Designing a minibinder for calglandulin

Target, calglandulin: MAATLTPEQITEYKGIFEMFDEEGNGLVKTDDLESLMSLIGINPTKRDLANMAKDVDKDKKGTFNCDGFLVLMGIYHEKSKNQDEELRAAFKVFDKEHKGYIEWDTLKYVLMNAGEPLNEHEAELMMKEADKDGDGTIDYEEFVAMMTGESFKLTQ

Starting binder: SRRRRKRRRRRRLLYRQKRRRIMRKIWRYSLKYIFLYLEGGGSESTLEKLAKIREKIEELFAEYEEQKKKEAQ

Backbone model:
Amino acid sequence: MAATLTPEQITEYKGIFEMFDEEGNGLVKTDDLESLMSLIGINPTKRDLANMAKDVDKDKKGTFNCDGFLVLMGIYHEKSKNQDEELRAAFKVFDKEHKGYIEWDTLKYVLMNAGEPLNEHEAELMMKEADKDGDGTIDYEEFVAMMTGESFKLTQ
Amino acid sequence: SRRRRKRRRRRRLLYRQKRRRIMRKIWRYSLKYIFLYLEGGGSESTLEKLAKIREKIEELFAEYEEQKKKEAQ
């Protein structure tokens, strides 16, 4: 049982697993693990990917099932709870008042005015990809998800 | 067929995730640039690092646009 995953995460991971279960028999090819992780937004090193493949396919049958995948994801999420020091420092620079979110205008200003700046089109592209809910702010969790690639949506 | 439709949806989502991965790299390099810029004292070594980071950011934007074109196909 993947005790560290929320019910919502379990549902999402099952949906992604089913996308790779071509035969509908509850099995996904181990060779597809990299693509499966990429669809979630996780891009492990080659070494970590090899270890993950061994964990889900211990008998080297060339396939793994959904329960094995969910256990792997539970281990990954427990391991990734450590916060990135660089991300915290970045967020503090932009959120000096400790509001827990950053205004779009603040981020855009910094991107366009630090050193040899991005042009407005480039800055707007970065903002559009970062603001998933379109509320004109980026809270800490959105910022971390953007930088780690842990956020995903199966819709469109 | 159902299998062919599933593969097509999977491929579209994978292309979208690849584009998003490139954008995450752009964000990481841009933040690295900003921190080095704010931290640096204008030394020749610092300016050289900033230029290399800026070059990488330009390369990543080009990759982003190429991936975006592939998704539209």

All structures and binding changes here are computed, and only experiments could confirm them.

1. With the starting binder as the reference, what comes of swapping leucine 31 to isoleucine, phenylalanine 35 to isoleucine and tyrosine 37 to lysine? Leu31 meets target Ala90, Phe94, Phe143 and Met147; Phe35 meets Ala89, Ala90 and Val93; Tyr37 meets Ala114 and Gly115. Computed binding hardly moves, so the reference stays. Ile31 keeps leucine's partners, probably because it is similarly nonpolar, while Ile35 retains only Val93 and Lys37 only Gly115.

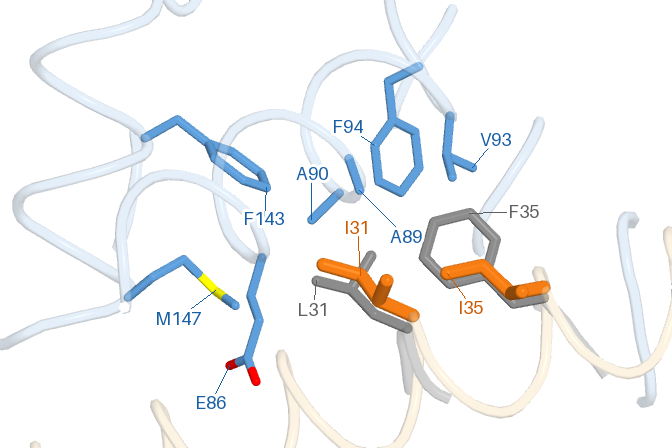
Leucine 31 and phenylalanine 35 to isoleucine (old gray, new orange), with target Ala90, Val93 and Phe94 in blue. Only one of the repeated predictions is pictured each time, with dashes for its possible hydrogen bonds; the text counts only contacts that most of the models share.

2. What about tyrosine 37 to phenylalanine, against target loop residues Ala114 and Gly115? Predicted binding is about the same, and the swap is dropped. Phe37 touches both, suggesting that the hydroxyl adds little.

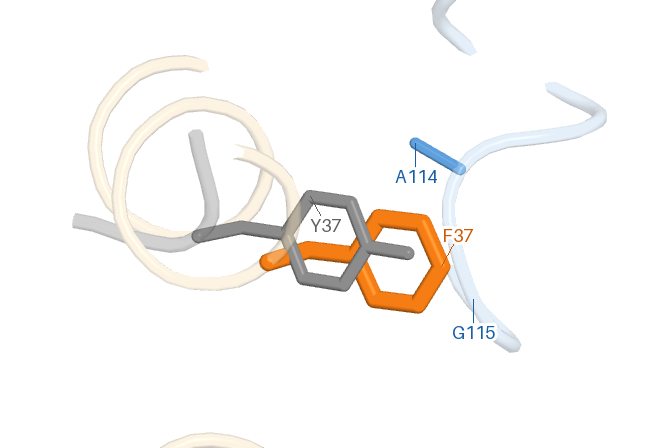
Tyrosine 37 to phenylalanine, with target Ala114 and Gly115.

3. How does a design with arginine 9 to leucine, phenylalanine 35 to asparagine and arginine 54 to lysine fare? Arg9 contacts target Met19 and Leu154, Phe35 covers the Ala90 patch, and Arg54 forms a salt bridge with Glu122. Computed binding stays level, and the reference stands. Leu9 and Asn35 only graze the target, while Lys54 hydrogen-bonds to the backbone of target Glu116 and Pro117. The lost contacts may be minor or compensated.

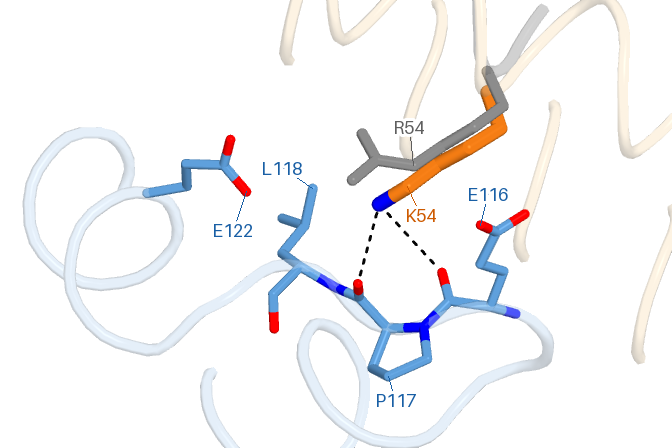
Arginine 54 to lysine, with target Glu116, Pro117 and Glu122.

4. What follows from serine 30 to tryptophan, isoleucine 34 to glutamine and glutamate 58 to lysine? Ser30 brushes target Leu111, Leu118 and Met126, Ile34 rests on Val110, and Glu58 has no lasting partner. Computed binding goes up, making this the reference. Trp30 fits among target Phe94, Val110, Leu111, Leu118 and Met126, Gln34 hydrogen-bonds to Ala114's backbone, and Lys58 pairs with Glu122. Filling a nonpolar pocket and complementing an acid could both help, but no swap is isolated.

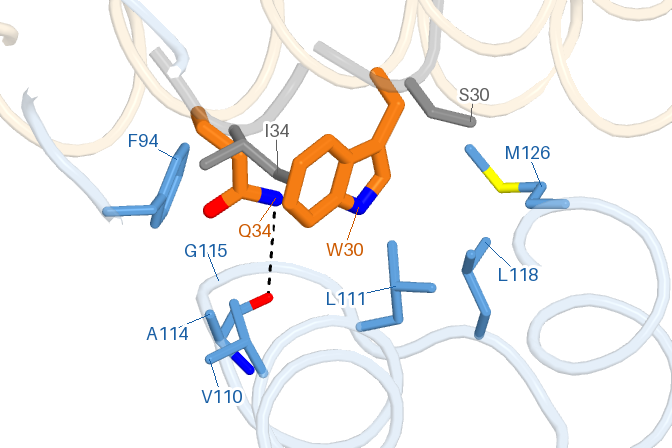
Serine 30 to tryptophan and isoleucine 34 to glutamine, with target Phe94, Val110, Ala114 and Met126.

5. What is the effect of tryptophan 30 to serine, phenylalanine 35 to glutamate and lysine 58 to arginine? Trp30 fills its pocket, Phe35 touches target Ala90, and Lys58 pairs with Glu122. This design is expected to be a weaker binder and is set aside. Ser30 scarcely reaches the pocket, Glu35 finds no stable partner, and Arg58 turns to target Glu116. Lost nonpolar packing may contribute, though the causes cannot be separated.

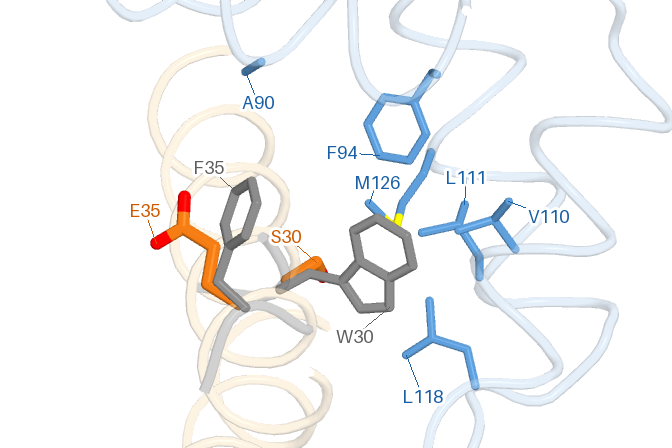
Tryptophan 30 to serine and phenylalanine 35 to glutamate, with target Ala90, Phe94 and Met126.

6. What if tryptophan 30 to serine comes with arginine 21 to glutamine and lysine 58 to glutamate? Arg21 hydrogen-bonds to target Asn43, while Trp30 and Lys58 hold the pocket and Glu122. Predicted binding is little changed, so the reference remains. Gln21 bonds to target Asn43 and Ser38's backbone, Ser30 leaves the pocket largely empty, and Glu58 sits near the like-charged Glu116. These contacts do not readily explain the tie, which cautions against calling Trp30 essential.

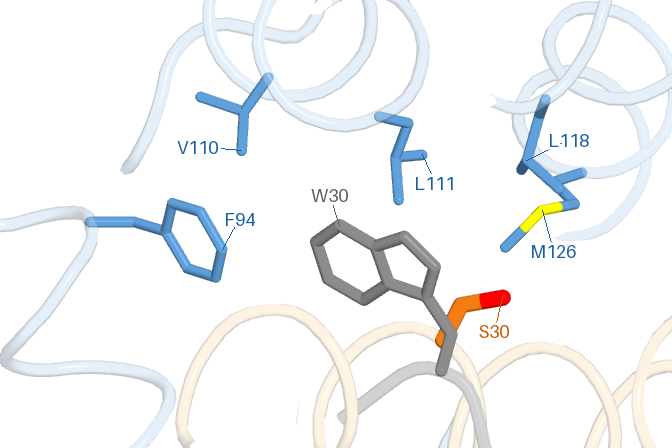
Tryptophan 30 to serine, with target Phe94, Leu111 and Met126.

7. Where do arginine 9 to leucine, glutamine 17 to asparagine and glutamate 65 to methionine lead? Arg9 touches target Met19, Gln17 contacts Leu39 and Phe152, and Glu65 hydrogen-bonds to His121. The combination is computed to be neutral and is not kept. Asn17 bonds to target Ser38 and still touches Leu39, perhaps offsetting the faint contacts of Leu9 and Met65.

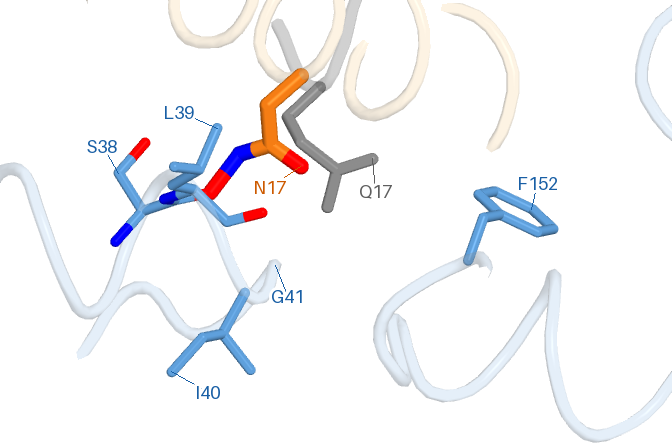
Glutamine 17 to asparagine, with target Ser38, Leu39 and Phe152.

8. What does arginine 28 to tryptophan do? Arg28 lies against target Met147 and hydrogen-bonds to its backbone. Computed binding goes up slightly, and this becomes the reference. Trp28 preserves both interactions and reaches target Leu87, so the gain plausibly comes from a broad ring that can also donate a hydrogen bond.

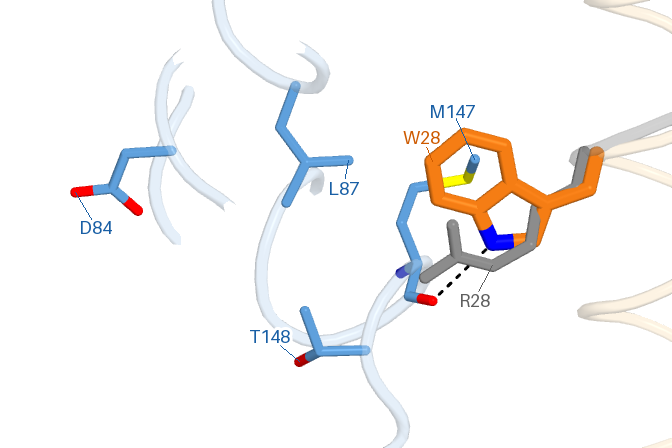
Arginine 28 to tryptophan, with target Leu87 and Met147.

9. And tryptophan 28 to leucine, where the ring spans target Leu87 and Met147? The swap is computed to be unfavorable, so Trp28 stays. Leu28 touches Met147 but loses Leu87 and the backbone hydrogen bond, losses that seem to matter in this particular design.

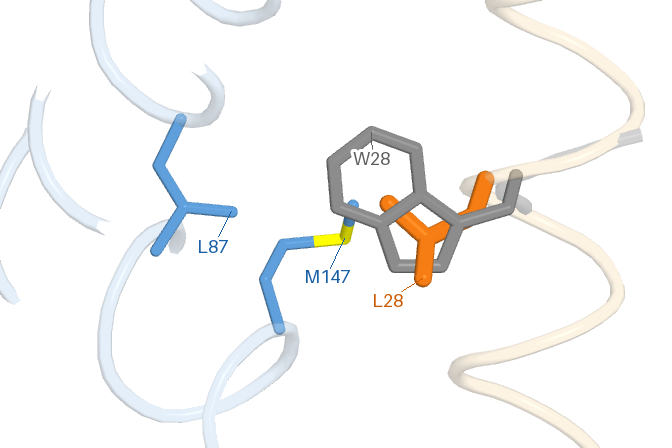
Tryptophan 28 to leucine, with target Leu87 and Met147.

10. What happens on returning glutamine 34 to isoleucine? In the reference, Gln34 leans on target Ala114. The result is expected to be a slightly stronger binder and is the new reference. Ile34 only skims Ala114, but binder Trp27 gains contact with target Ala130, and Phe35 with Ala90. The benefit may be indirect, through how the helix settles.

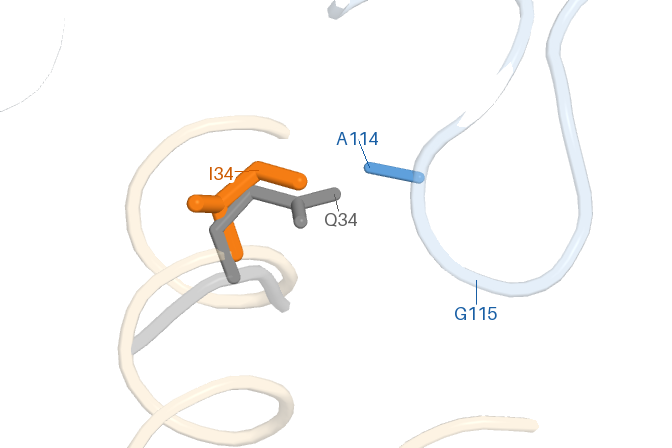
Glutamine 34 to isoleucine, with target Ala114 and Gly115.

11. How does phenylalanine 35 to aspartate compare? The ring covers target Ala89, Ala90 and Val93. Computed binding holds about steady, and the reference is unchanged. Asp35 makes no persistent contact, suggesting that this patch contributes little.

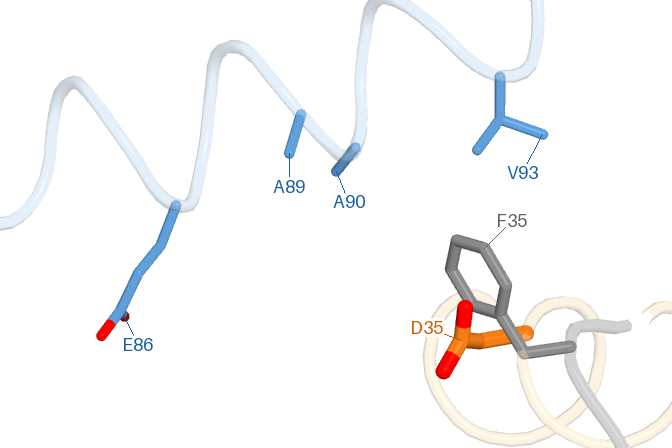
Phenylalanine 35 to aspartate, with target Ala89, Ala90 and Val93.

12. With binder Ile34 in place, what does tryptophan 28 to leucine give? Trp28 still contacts target Leu87 and Met147. Predicted binding is much the same, and Trp28 is retained. Leu28 now rests on Leu87 instead of Met147. The contrast with design 9 suggests that this swap's cost depends on its surroundings.

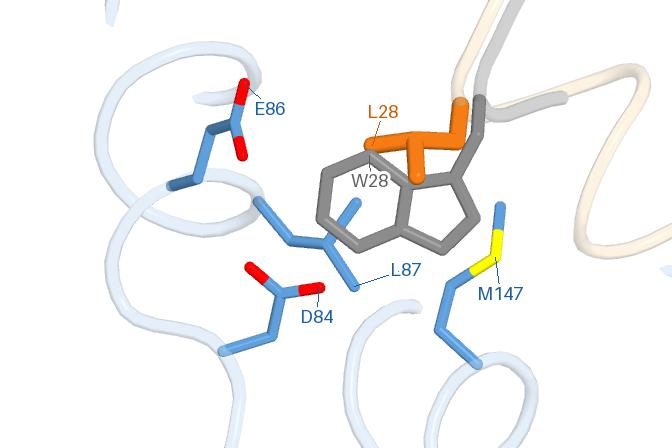
Tryptophan 28 to leucine, with target Glu86, Leu87 and Met147.

13. What results from tryptophan 30 to arginine, lysine 32 to alanine and glutamate 39 to asparagine? Only Trp30, in its pocket, consistently touches the target. Computed binding goes down, and the design is discarded. The binder shifts, with Arg30 bonding to the backbone of target Leu111, Ala114 and Glu116 but missing Phe94 and Val110. A charge in this nonpolar pocket is a likely cause, though it is not tested alone.

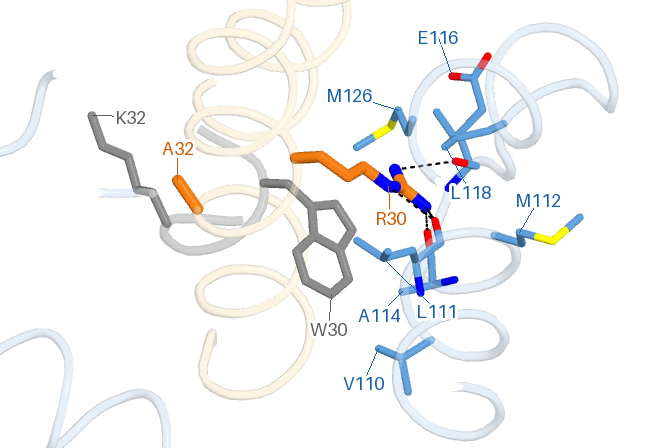
Tryptophan 30 to arginine and lysine 32 to alanine, with target Leu111, Ala114 and Glu116.

14. What about combining tryptophan 28 to leucine, leucine 47 to lysine and arginine 54 to tyrosine? Trp28 contacts target Leu87 and Met147, Leu47 has no regular partner, and Arg54 bonds to Glu116, Pro117 and Glu122. The set is computed to be favorable and becomes the reference. Leu28 meets target Met147, Glu150 and Phe152, Tyr54 lies on Glu116 and bonds to Pro117's backbone, and Lys47 stays free. Binder Arg21 gains a salt bridge to target Glu150. Engaging the target's tail may help, but no single swap can be credited.

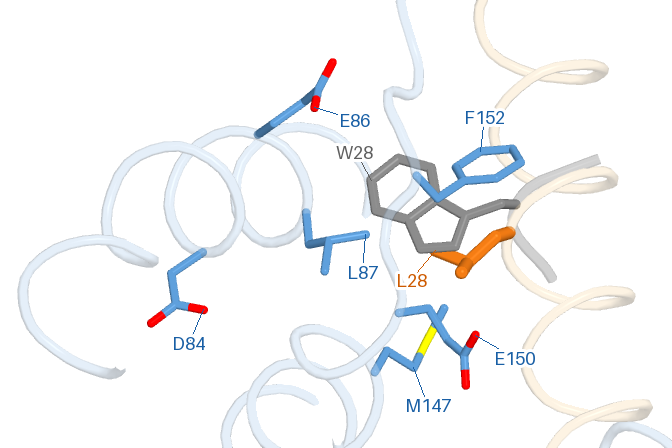
Tryptophan 28 to leucine, with target Met147, Glu150 and Phe152.

15. How do lysine 32 to alanine, isoleucine 34 to glutamine and serine 45 to glutamate play out? Lys32 now lies against target Phe152 and Leu154, Ile34 grazes Phe94 and Ala114, and Ser45 has no stable contact. Computed binding goes down sharply, so the reference holds. The binder cannot be placed reliably, leaving no new contacts to interpret.

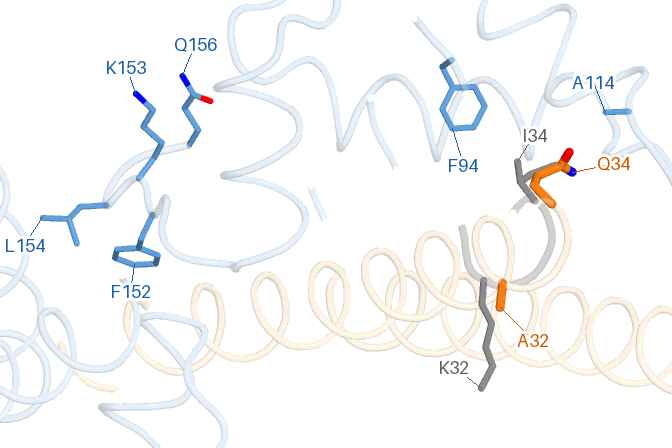
Lysine 32 to alanine and isoleucine 34 to glutamine, with target Phe94, Ala114, Phe152 and Leu154.

16. What does isoleucine 34 to glutamine do alone, given Ile34's light touch on target Phe94 and Ala114? This design is expected to be a far weaker binder, and Ile34 stays. Gln34 bonds to Ala114's backbone, while distant binder residues Lys6 and Arg10 lose bonds to target Glu18 and Met19. Glutamine may alter how the helix sits, and could account for design 15. Local contacts do not explain why the difference is so much larger than in design 10.

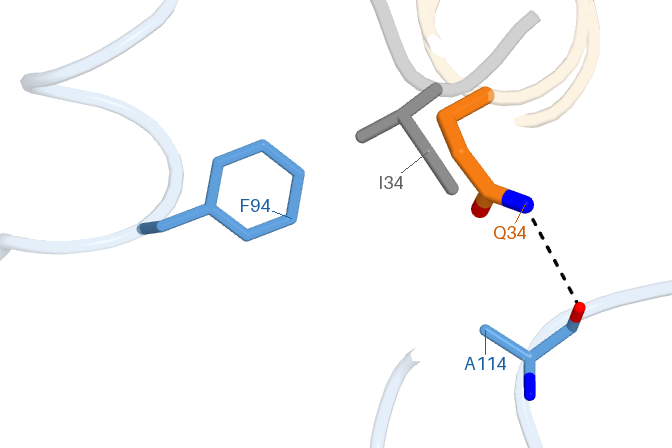
Isoleucine 34 to glutamine, with target Phe94 and Ala114.

Design 14 is the best overall, predicted to bind far better than the start, with moderate confidence in its interface. Its sequence: SRRRRKRRRRRRLLYRQKRRRIMRKIWLYWLKYIFLYLEGGGSESTKEKLAKIYEKIKELFAEYEEQKKKEAQ

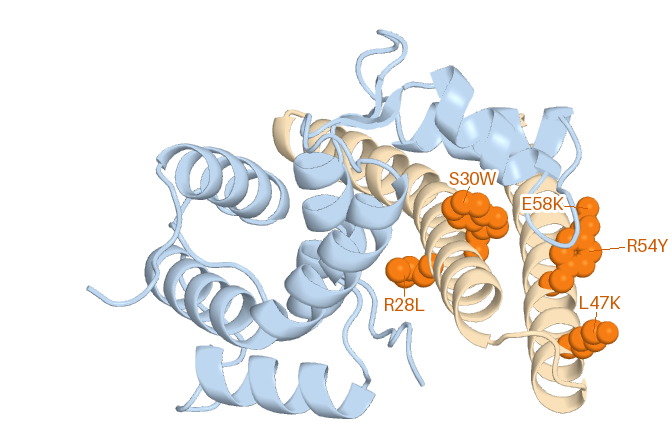
The final complex, with the target pale blue, the binder pale orange and side chains changed from the start as orange spheres.

The predictions favor large nonpolar side chains facing the target surface around Phe94, Leu107 and Met126. Binder Met23, Trp27, Trp30 and Phe61 form this core, although only position 30 is varied, and one design loses that ring without a predicted cost. Around the core, positive binder residues meet target acids: Arg3, Arg7 and Arg10 at Glu22 and Glu23, Arg21 and Arg24 at Glu150, and Lys58 at Glu122.

On the binder, single swaps favor isoleucine over glutamine at 34 and, slightly, tryptophan over arginine at 28, where leucine also serves alongside Lys47 and Tyr54. Positions 9, 35 and 37 appear tolerant. The predictions argue against glutamine at 34, despite its hydrogen bond, and more tentatively against a charge in the pocket at 30.